# A nanobody against a Rickettsia ankyrin repeat protein

Target, an ankyrin repeat protein from Rickettsia: MTTSNTGTRHPSYYASYAKITPKDYIISRLKALKAKIAKVNPMAIRDNKWSDLHIAVGSKEIKLVEALCNEKNINATDAKCRTPSELAILGHDLEIVKFLVQMGGKIGPNMYGWSAIHLAIKIGNV

Starting nanobody, numbered sequentially along the chain: EVQLVESGGGVVQPGGSLRLSCVASRITDGIGSMAWYRQTPGNQRDWLATILKSGNKVYADSVKGRFTVSRDNAKNTVYLQMNSLRPEDTALYYCRDQRRNYWGQGTLVTVSS

Backbone model:
């Protein structure tokens, strides 16, 4: 390769894109959230049967929810039989609710004894 | 271990279209939930779209109406059809296996006049 004399073909531009390896913030952030929970109660995640998606919803971090949601965990239930969608409704997280419902998240009829329509009215969404 | 290879990136004029492909190999159970992300220098990867094994799809607001995700399970392939491209769509585009947390190496899309 002749050095730099082609002018318009600068390898550092493409090397910048190529060198930006994915920062796996998902693993790091999830680990930090679990540690924070465990500092308060080391048994909380086990006893509540919180999946990683439940934890992400509880943290209110939409980017983590987007990154963790898949066909296996979308309707996982915690120890109180709550899906991640139901947790998002309890937390009044409209953006997270919209994402999870579009992904096929379920909201059961036993949620506080309220129908799905009453919950939609409560959070200001249909 | 799963291997994901993106292709279809290139240079395109504003308003143009590109179709990205992501082929999964070394997979025994077929592809599950798959997602597309993009990354600009110095920034975290931005989520664009997810497609579940069921076919359910969700898009980020920034690309809704312009991008379409689809899958061909027989070929272990997911696609991203990108229409009405803008200069701000310039990025390295990744596919990701959501359940297994495997990433491809990315394909570069450049939108410039």
């Amino acid at each position: 390769m002749t050095t730099s004399n082609t002018g318009t073909r600068h390898p550092s531009y493409y090397a910048s894109y190529a060198k930006i390896t994915p920062k796996d913030y998902i693993i790091s952030r999830l680990k930090a959230l679990k540690a924070k929970i465990a500092k308060v109660n080391p048994m909380a995640i086990r006893d509540n049967k919180w999946s990683d998606l439940h934890i992400a919803v509880g943290s209110k971090e939409i980017k983590l929810v987007e990154a963790l949601c898949n066909e296996k965990n979308i309707n996982a239930t915690d120890a109180k039989c709550r899906t991640p969608s139901e947790l998002a409704i309890l937390g009044h997280d409209l953006e997270i609710v919209k994402f999870l419902v579009q992904m096929g998240g379920k909201i059961g009829p036993n949620m506080y004894g309220w129908s799905a329509i009453h919950l939609a009215i409560k959070i200001g969404n249909v | 271990e799963v291997q994901l290879v993106e292709s279809g990136g290139g240079v395109v004029q504003p308003g143009g279209s590109l179709r990205l492909s992501c082929v999964a190999s070394r997979i025994t159970d077929g592809i599950g939930s798959m997602a597309w992300y993009r990354q600009t220098p110095g920034n975290q990867r931005d989520w664009l779209a997810t497609i579940l094994k069921s076919g359910n799809k969700v898009y980020a607001d920034s690309v809704k109406g312009r991008f379409t995700v689809s899958r061909d399970n027989a070929k272990n392939t997911v696609y991203l059809q990108m229409n009405s491209l803008r200069p701000e769509d310039t990025a390295l585009y990744y596919c990701r296996d959501q359940r297994r947390n495997y990433w491809g190496q990315g394909t570069l899309v450049t939108v410039s006049s």

All structures and binding effects described here were predicted, not measured.

## The CDR loops at target Asn70 and Met103

The first variant changed binder lysine 57 to threonine, at a CDR2 position that only grazed target Gln102. Predicted affinity was essentially unchanged, and the starting design remained the parent. Threonine made the same marginal contact, suggesting that this position contributed little.

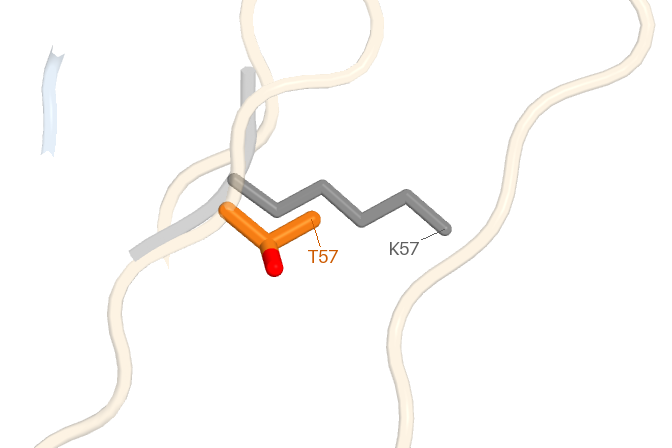
Lysine 57 to threonine, with no target residue near enough to draw; close-ups show old side chains in gray, new ones in orange and target residues in blue. The close-ups each come from a single predicted structure, whose polar contacts are dashed; the text follows the consensus of the predictions, so the two can differ.

The next variant combined leucine 52 to threonine in CDR2 with arginine 96 to methionine and arginine 99 to histidine in CDR3. Leu52 had rested against target Asn70 and Met103, Arg96 had hydrogen-bonded to the backbone of target Ala67, and Arg99 had lain against target Asn70 and the like-charged Lys72. The modelled interface deteriorated sharply, leaving no reliable pose. Lost packing or the lost hydrogen bond could have been responsible.

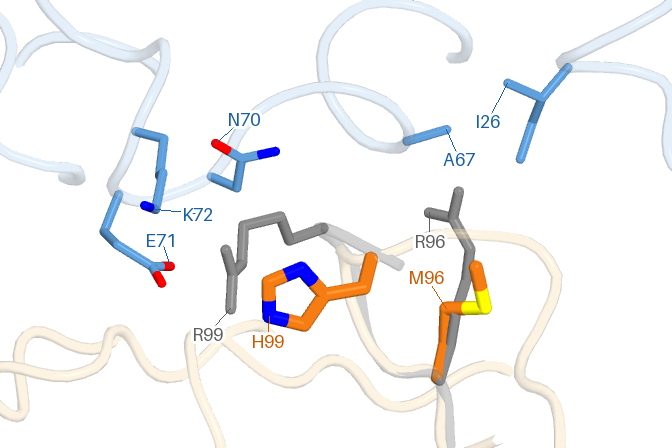
Arginine 96 to methionine and arginine 99 to histidine on the parent's pose, near target Ala67, Asn70 and Lys72.

Valine 58 to tryptophan altered a CDR2 residue nestled against target Phe99, Gln102 and Met103. This was predicted to destabilize the complex greatly. The binder could not be placed with confidence, probably because the indole was too large for the space against that helix.

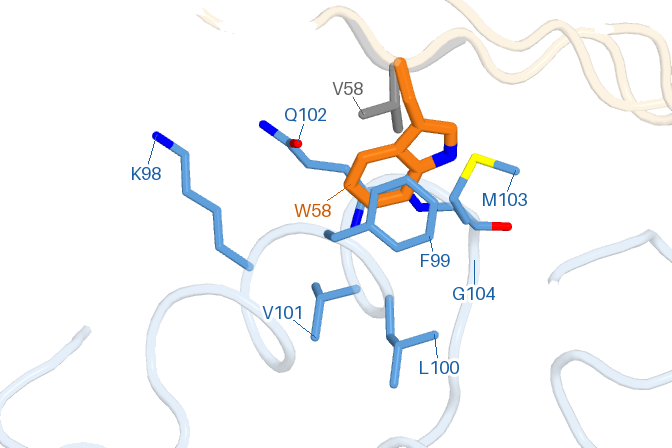
Valine 58 to tryptophan on the parent's pose, beside target Phe99, Gln102 and Met103.

Serine 33 to arginine in CDR1 came with arginine 99 to leucine and asparagine 101 to arginine in CDR3. Ser33 had touched target Asn70 and hydrogen-bonded to Glu71, Arg99 had contacted target Asn70 and Lys72, and Asn101 had hydrogen-bonded to target Asp24. The variant came out far behind in the prediction, with no dependable pose. Crowding at position 33 was one possible cause.

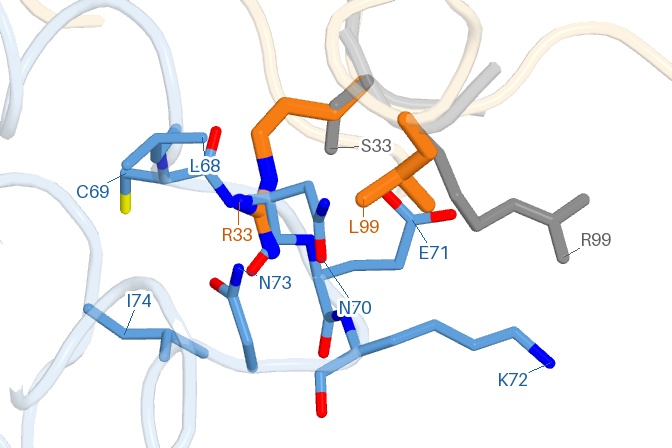
Serine 33 to arginine and arginine 99 to leucine on the parent's pose, near target Asn70, Glu71 and Lys72.

Leucine 52 to aspartate changed just the side chain lying on target Asn70 and Met103. It was computed to be strongly unfavorable, and the pose became uncertain. A short carboxylate would cover methionine poorly and be costly to bury.

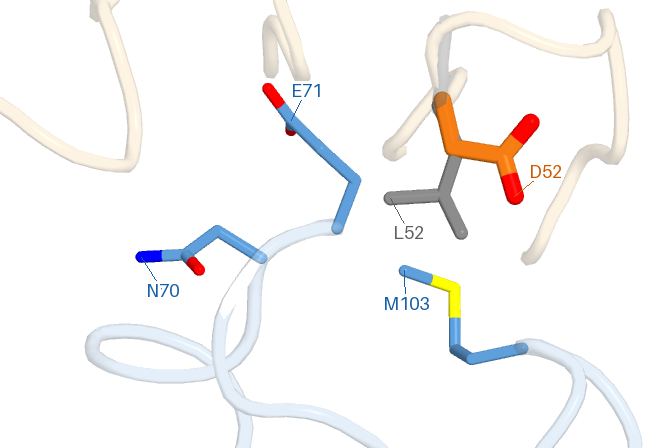
Leucine 52 to aspartate on the parent's pose, with target Asn70, Glu71 and Met103.

Glycine 32 to leucine, serine 33 to arginine and arginine 96 to tyrosine were tried together. Gly32 had brushed target Glu71, Ser33 had hydrogen-bonded to it, and Arg96 had bonded to the backbone of target Ala67. Predicted affinity was much lower, and no credible pose emerged. Added bulk in CDR1 or the loss of the arginine's bond may have contributed.

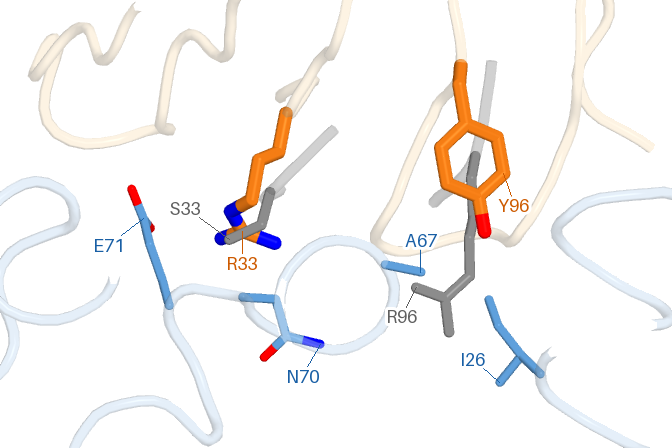
Serine 33 to arginine and arginine 96 to tyrosine, near target Ala67, Asn70 and Glu71.

## CDR3 along the target's Glu66 to Glu71 stretch

Glutamine 98 to asparagine shortened a CDR3 side chain that hydrogen-bonded to the backbone of target Glu66 and Cys69. The variant came out level in the prediction and was not kept. Asparagine only skimmed this stretch, while binder Ser33 traded hydrogen bonds to target Glu71 for one to the Cys69 backbone. The glutamine's bonds were apparently replaceable.

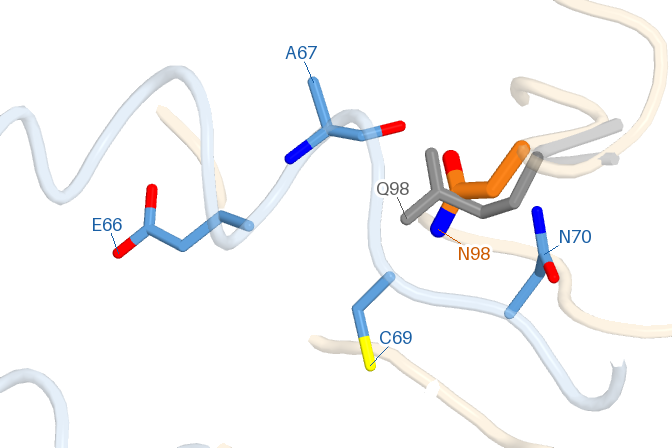
Glutamine 98 to asparagine, beside target Glu66, Ala67, Cys69 and Asn70.

Asparagine 101 to arginine, this time alone, replaced the hydrogen-bond partner of target Asp24. The modelled interface improved, and this variant became the parent. Arginine lay against target Ile27 and formed a salt bridge with target Asp52, a likely benefit of its length and charge. The earlier triple containing it therefore probably suffered from the mutations at 33 or 99.

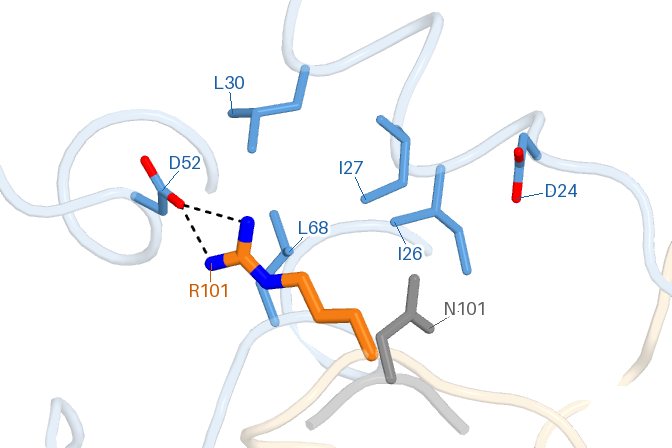
Asparagine 101 to arginine, among target Asp24, Ile27 and Asp52.

Aspartate 29 to serine in CDR1 was then joined by glutamine 98 to phenylalanine and arginine 101 to aspartate. Asp29 had no persistent contact, Gln98 touched target Glu66 and Ala67, and Arg101 held its contacts with target Ile27 and Asp52. The set was predicted to stabilize the complex and was carried forward.

In a shifted pose, Phe98 packed against target Cys69, Asn70, Glu71 and Met103 and made a backbone-to-backbone hydrogen bond with Glu71. Ser29 stayed clear of the target, and Asp101 scarcely reached target Asn70. Framework Tyr37 and Arg45 gained hydrogen bonds to the backbone of target Glu66 and Ile20, respectively. The ring's broad packing plausibly outweighed the lost salt bridge, although no mutation was isolated.

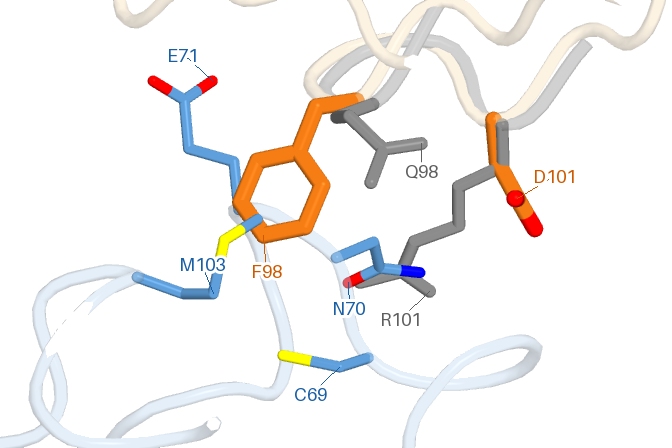
Glutamine 98 to phenylalanine and arginine 101 to aspartate, with the old binder overlaid on the new pose, near target Cys69, Asn70, Glu71 and Met103.

## The edge of CDR2 and target Glu71

Lysine 53 to serine changed a CDR2 residue in glancing contact with target Glu71. Predicted affinity was higher, making this the new parent. Serine had no lasting contact, so local chemistry did not explain the gain. The pose moved again, bringing framework Gln39, Gln44 and Arg45 against target Tyr17, Tyr25 and Pro22, respectively, which may have helped.

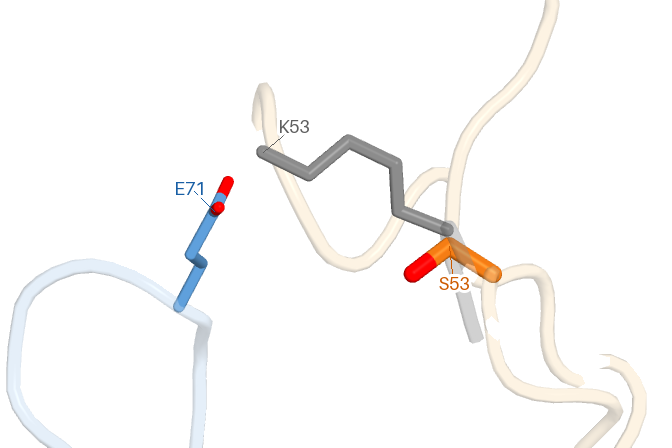
Lysine 53 to serine, near target Glu71.

Serine 53 to lysine was combined with phenylalanine 98 to lysine and arginine 99 to serine. Ser53 had been free of the target, Phe98 had covered target Cys69 through Glu71 and Met103, and Arg99 had leaned on target Glu71. The modelled interface deteriorated greatly. Binder Lys98 formed a salt bridge with target Glu66 and hydrogen bonds to the Glu66 and Cys69 backbone, while Lys53 barely reached the target and Ser99 made no steady contact. The pose shifted, and binder Asp61 lost its salt bridge to target Lys98. The new polar contacts seemingly could not compensate for these losses and the missing ring.

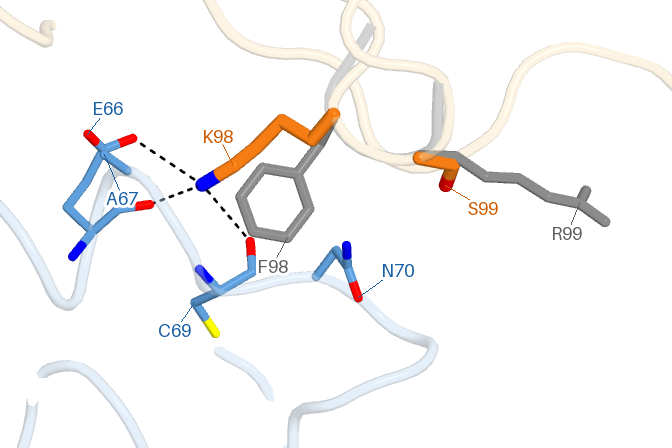
Phenylalanine 98 to lysine and arginine 99 to serine, with the old binder overlaid on the new pose, near target Glu66, Cys69 and Asn70.

## The surface between target Cys69 and Met103

Leucine 52 to valine trimmed a side chain that, in this parent, packed against target Met103. The mutation was computed to be highly unfavorable, with no trustworthy pose. Since both valine and aspartate had fared badly, the site probably needed leucine's reach and shape as well as its hydrophobicity.

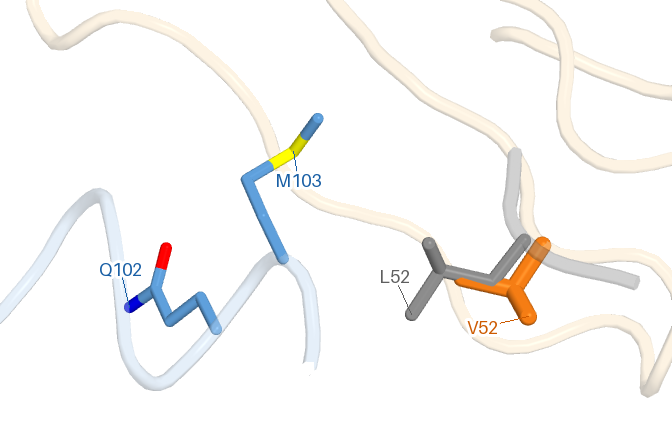
Leucine 52 to valine on the parent's pose, beside target Gln102 and Met103.

Another variant carried threonine 50 to glutamate, valine 58 to proline and phenylalanine 98 to alanine. Thr50 and Phe98 had both touched target Met103, and Val58 had touched target Gln102. It came out far behind in the prediction and could not be positioned reliably. Charge beside methionine, a distorted CDR2 strand and a cavity left by the ring were all plausible causes.

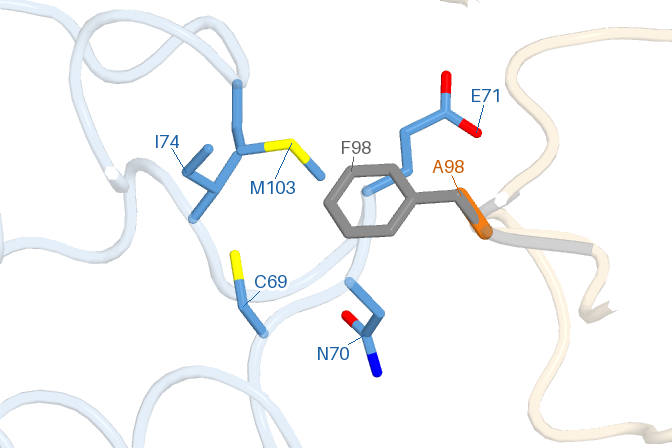
Phenylalanine 98 to alanine on the parent's pose, near target Cys69, Asn70, Glu71 and Met103.

Valine 58 to asparagine, phenylalanine 98 to leucine and arginine 99 to histidine altered the contacts with target Gln102, the Cys69 to Met103 surface and Glu71, respectively. Together they were predicted to destabilize the complex severely, and the pose was unresolved. Leucine may have covered too little of the ring's site, though either accompanying mutation could have mattered.

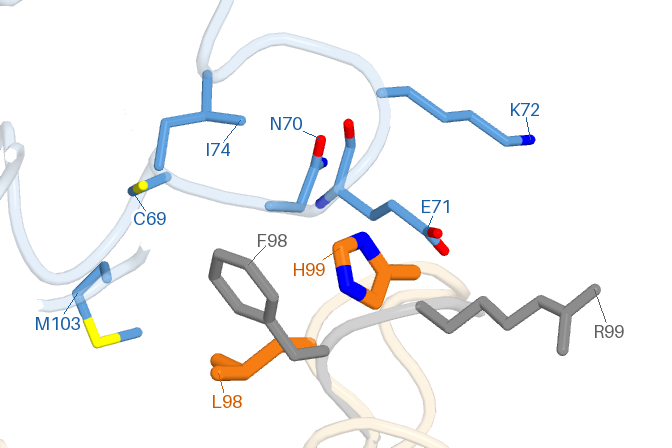
Phenylalanine 98 to leucine and arginine 99 to histidine on the parent's pose, near target Asn70, Glu71 and Met103.

Leucine 52 to phenylalanine was tested with arginine 96 to tyrosine and phenylalanine 98 to leucine. Leu52 and Phe98 had shared target Met103, while Arg96 now hydrogen-bonded to the backbone of target Cys69. Predicted affinity was far lower, again without a convincing pose. Aromatic rings at 52 and 96 apparently did not substitute for one at 98, and may have crowded the site.

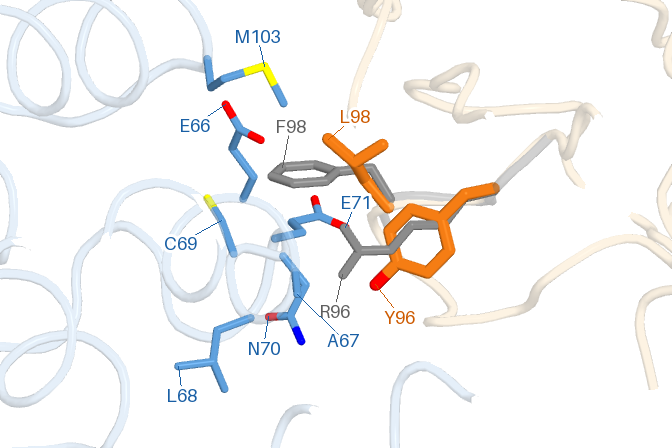
Phenylalanine 98 to leucine and arginine 96 to tyrosine on the parent's pose, near target Glu66, Cys69 and Met103.

Phenylalanine 98 to lysine and arginine 99 to serine were also combined with aspartate 101 to asparagine. Phe98 and Arg99 had both packed against target Glu71, and Asp101 had just brushed target Asn70. This was computed to be very unfavorable. Binder Lys98 again paired with target Glu66, Ser99 and Asn101 lacked stable contacts, and the displaced framework lost contact between its Gln39 and target Tyr17. The repeated result implicated the shared mutations at 98 and 99 without separating them.

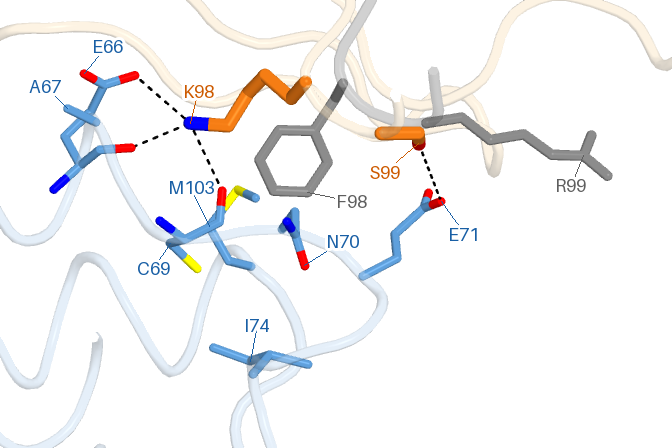
Phenylalanine 98 to lysine and arginine 99 to serine, near target Glu66, Cys69, Glu71 and Met103.

## What the predictions favor at this target

The best design was the lysine 53 to serine variant, which also carried Ser29, Phe98 and Asp101. It came out far ahead of the start in the prediction, with a confidently modelled interface.

Its sequence: EVQLVESGGGVVQPGGSLRLSCVASRITSGIGSMAWYRQTPGNQRDWLATILSSGNKVYADSVKGRFTVSRDNAKNTVYLQMNSLRPEDTALYYCRDFRRDYWGQGTLVTVSS

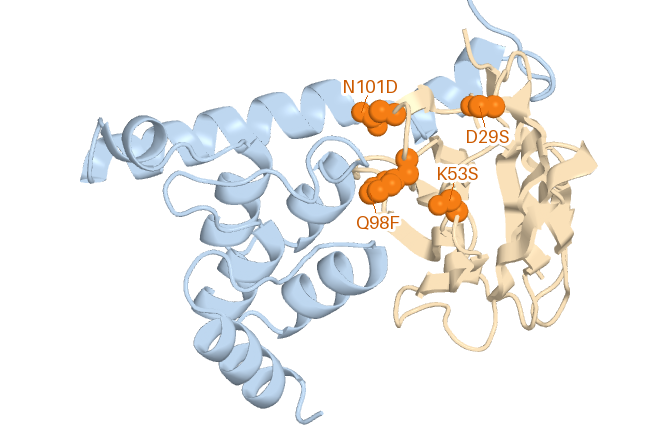
The final complex, with the target in pale blue, the binder in pale orange and side chains that differ from the start as orange spheres.

The predictions favor close packing around target Met103 and the Cys69 to Glu71 loop. That means leucine at binder position 52, compact side chains such as Thr50 and Val58, and probably an aromatic ring at 98. Arg96 bonding to the target backbone and Arg99 against target Glu71 are worth retaining, although neither was tested alone. Serine is favored over lysine at 53, while the best residue at 101 may depend on the pose.

The framework carries much of the remaining modelled interface, though it was never mutated. Binder Gln39, Pro41, Leu92 and Leu108 surround target Tyr17, Trp47 lies on target Glu66 and Phe99, and Asp46 and Asp61 pair with target Lys63 and Lys98. The predictions argue against shortening or charging binder position 52, placing great bulk at 58, and trading the packing of Phe98 and Arg99 for a salt bridge to target Glu66.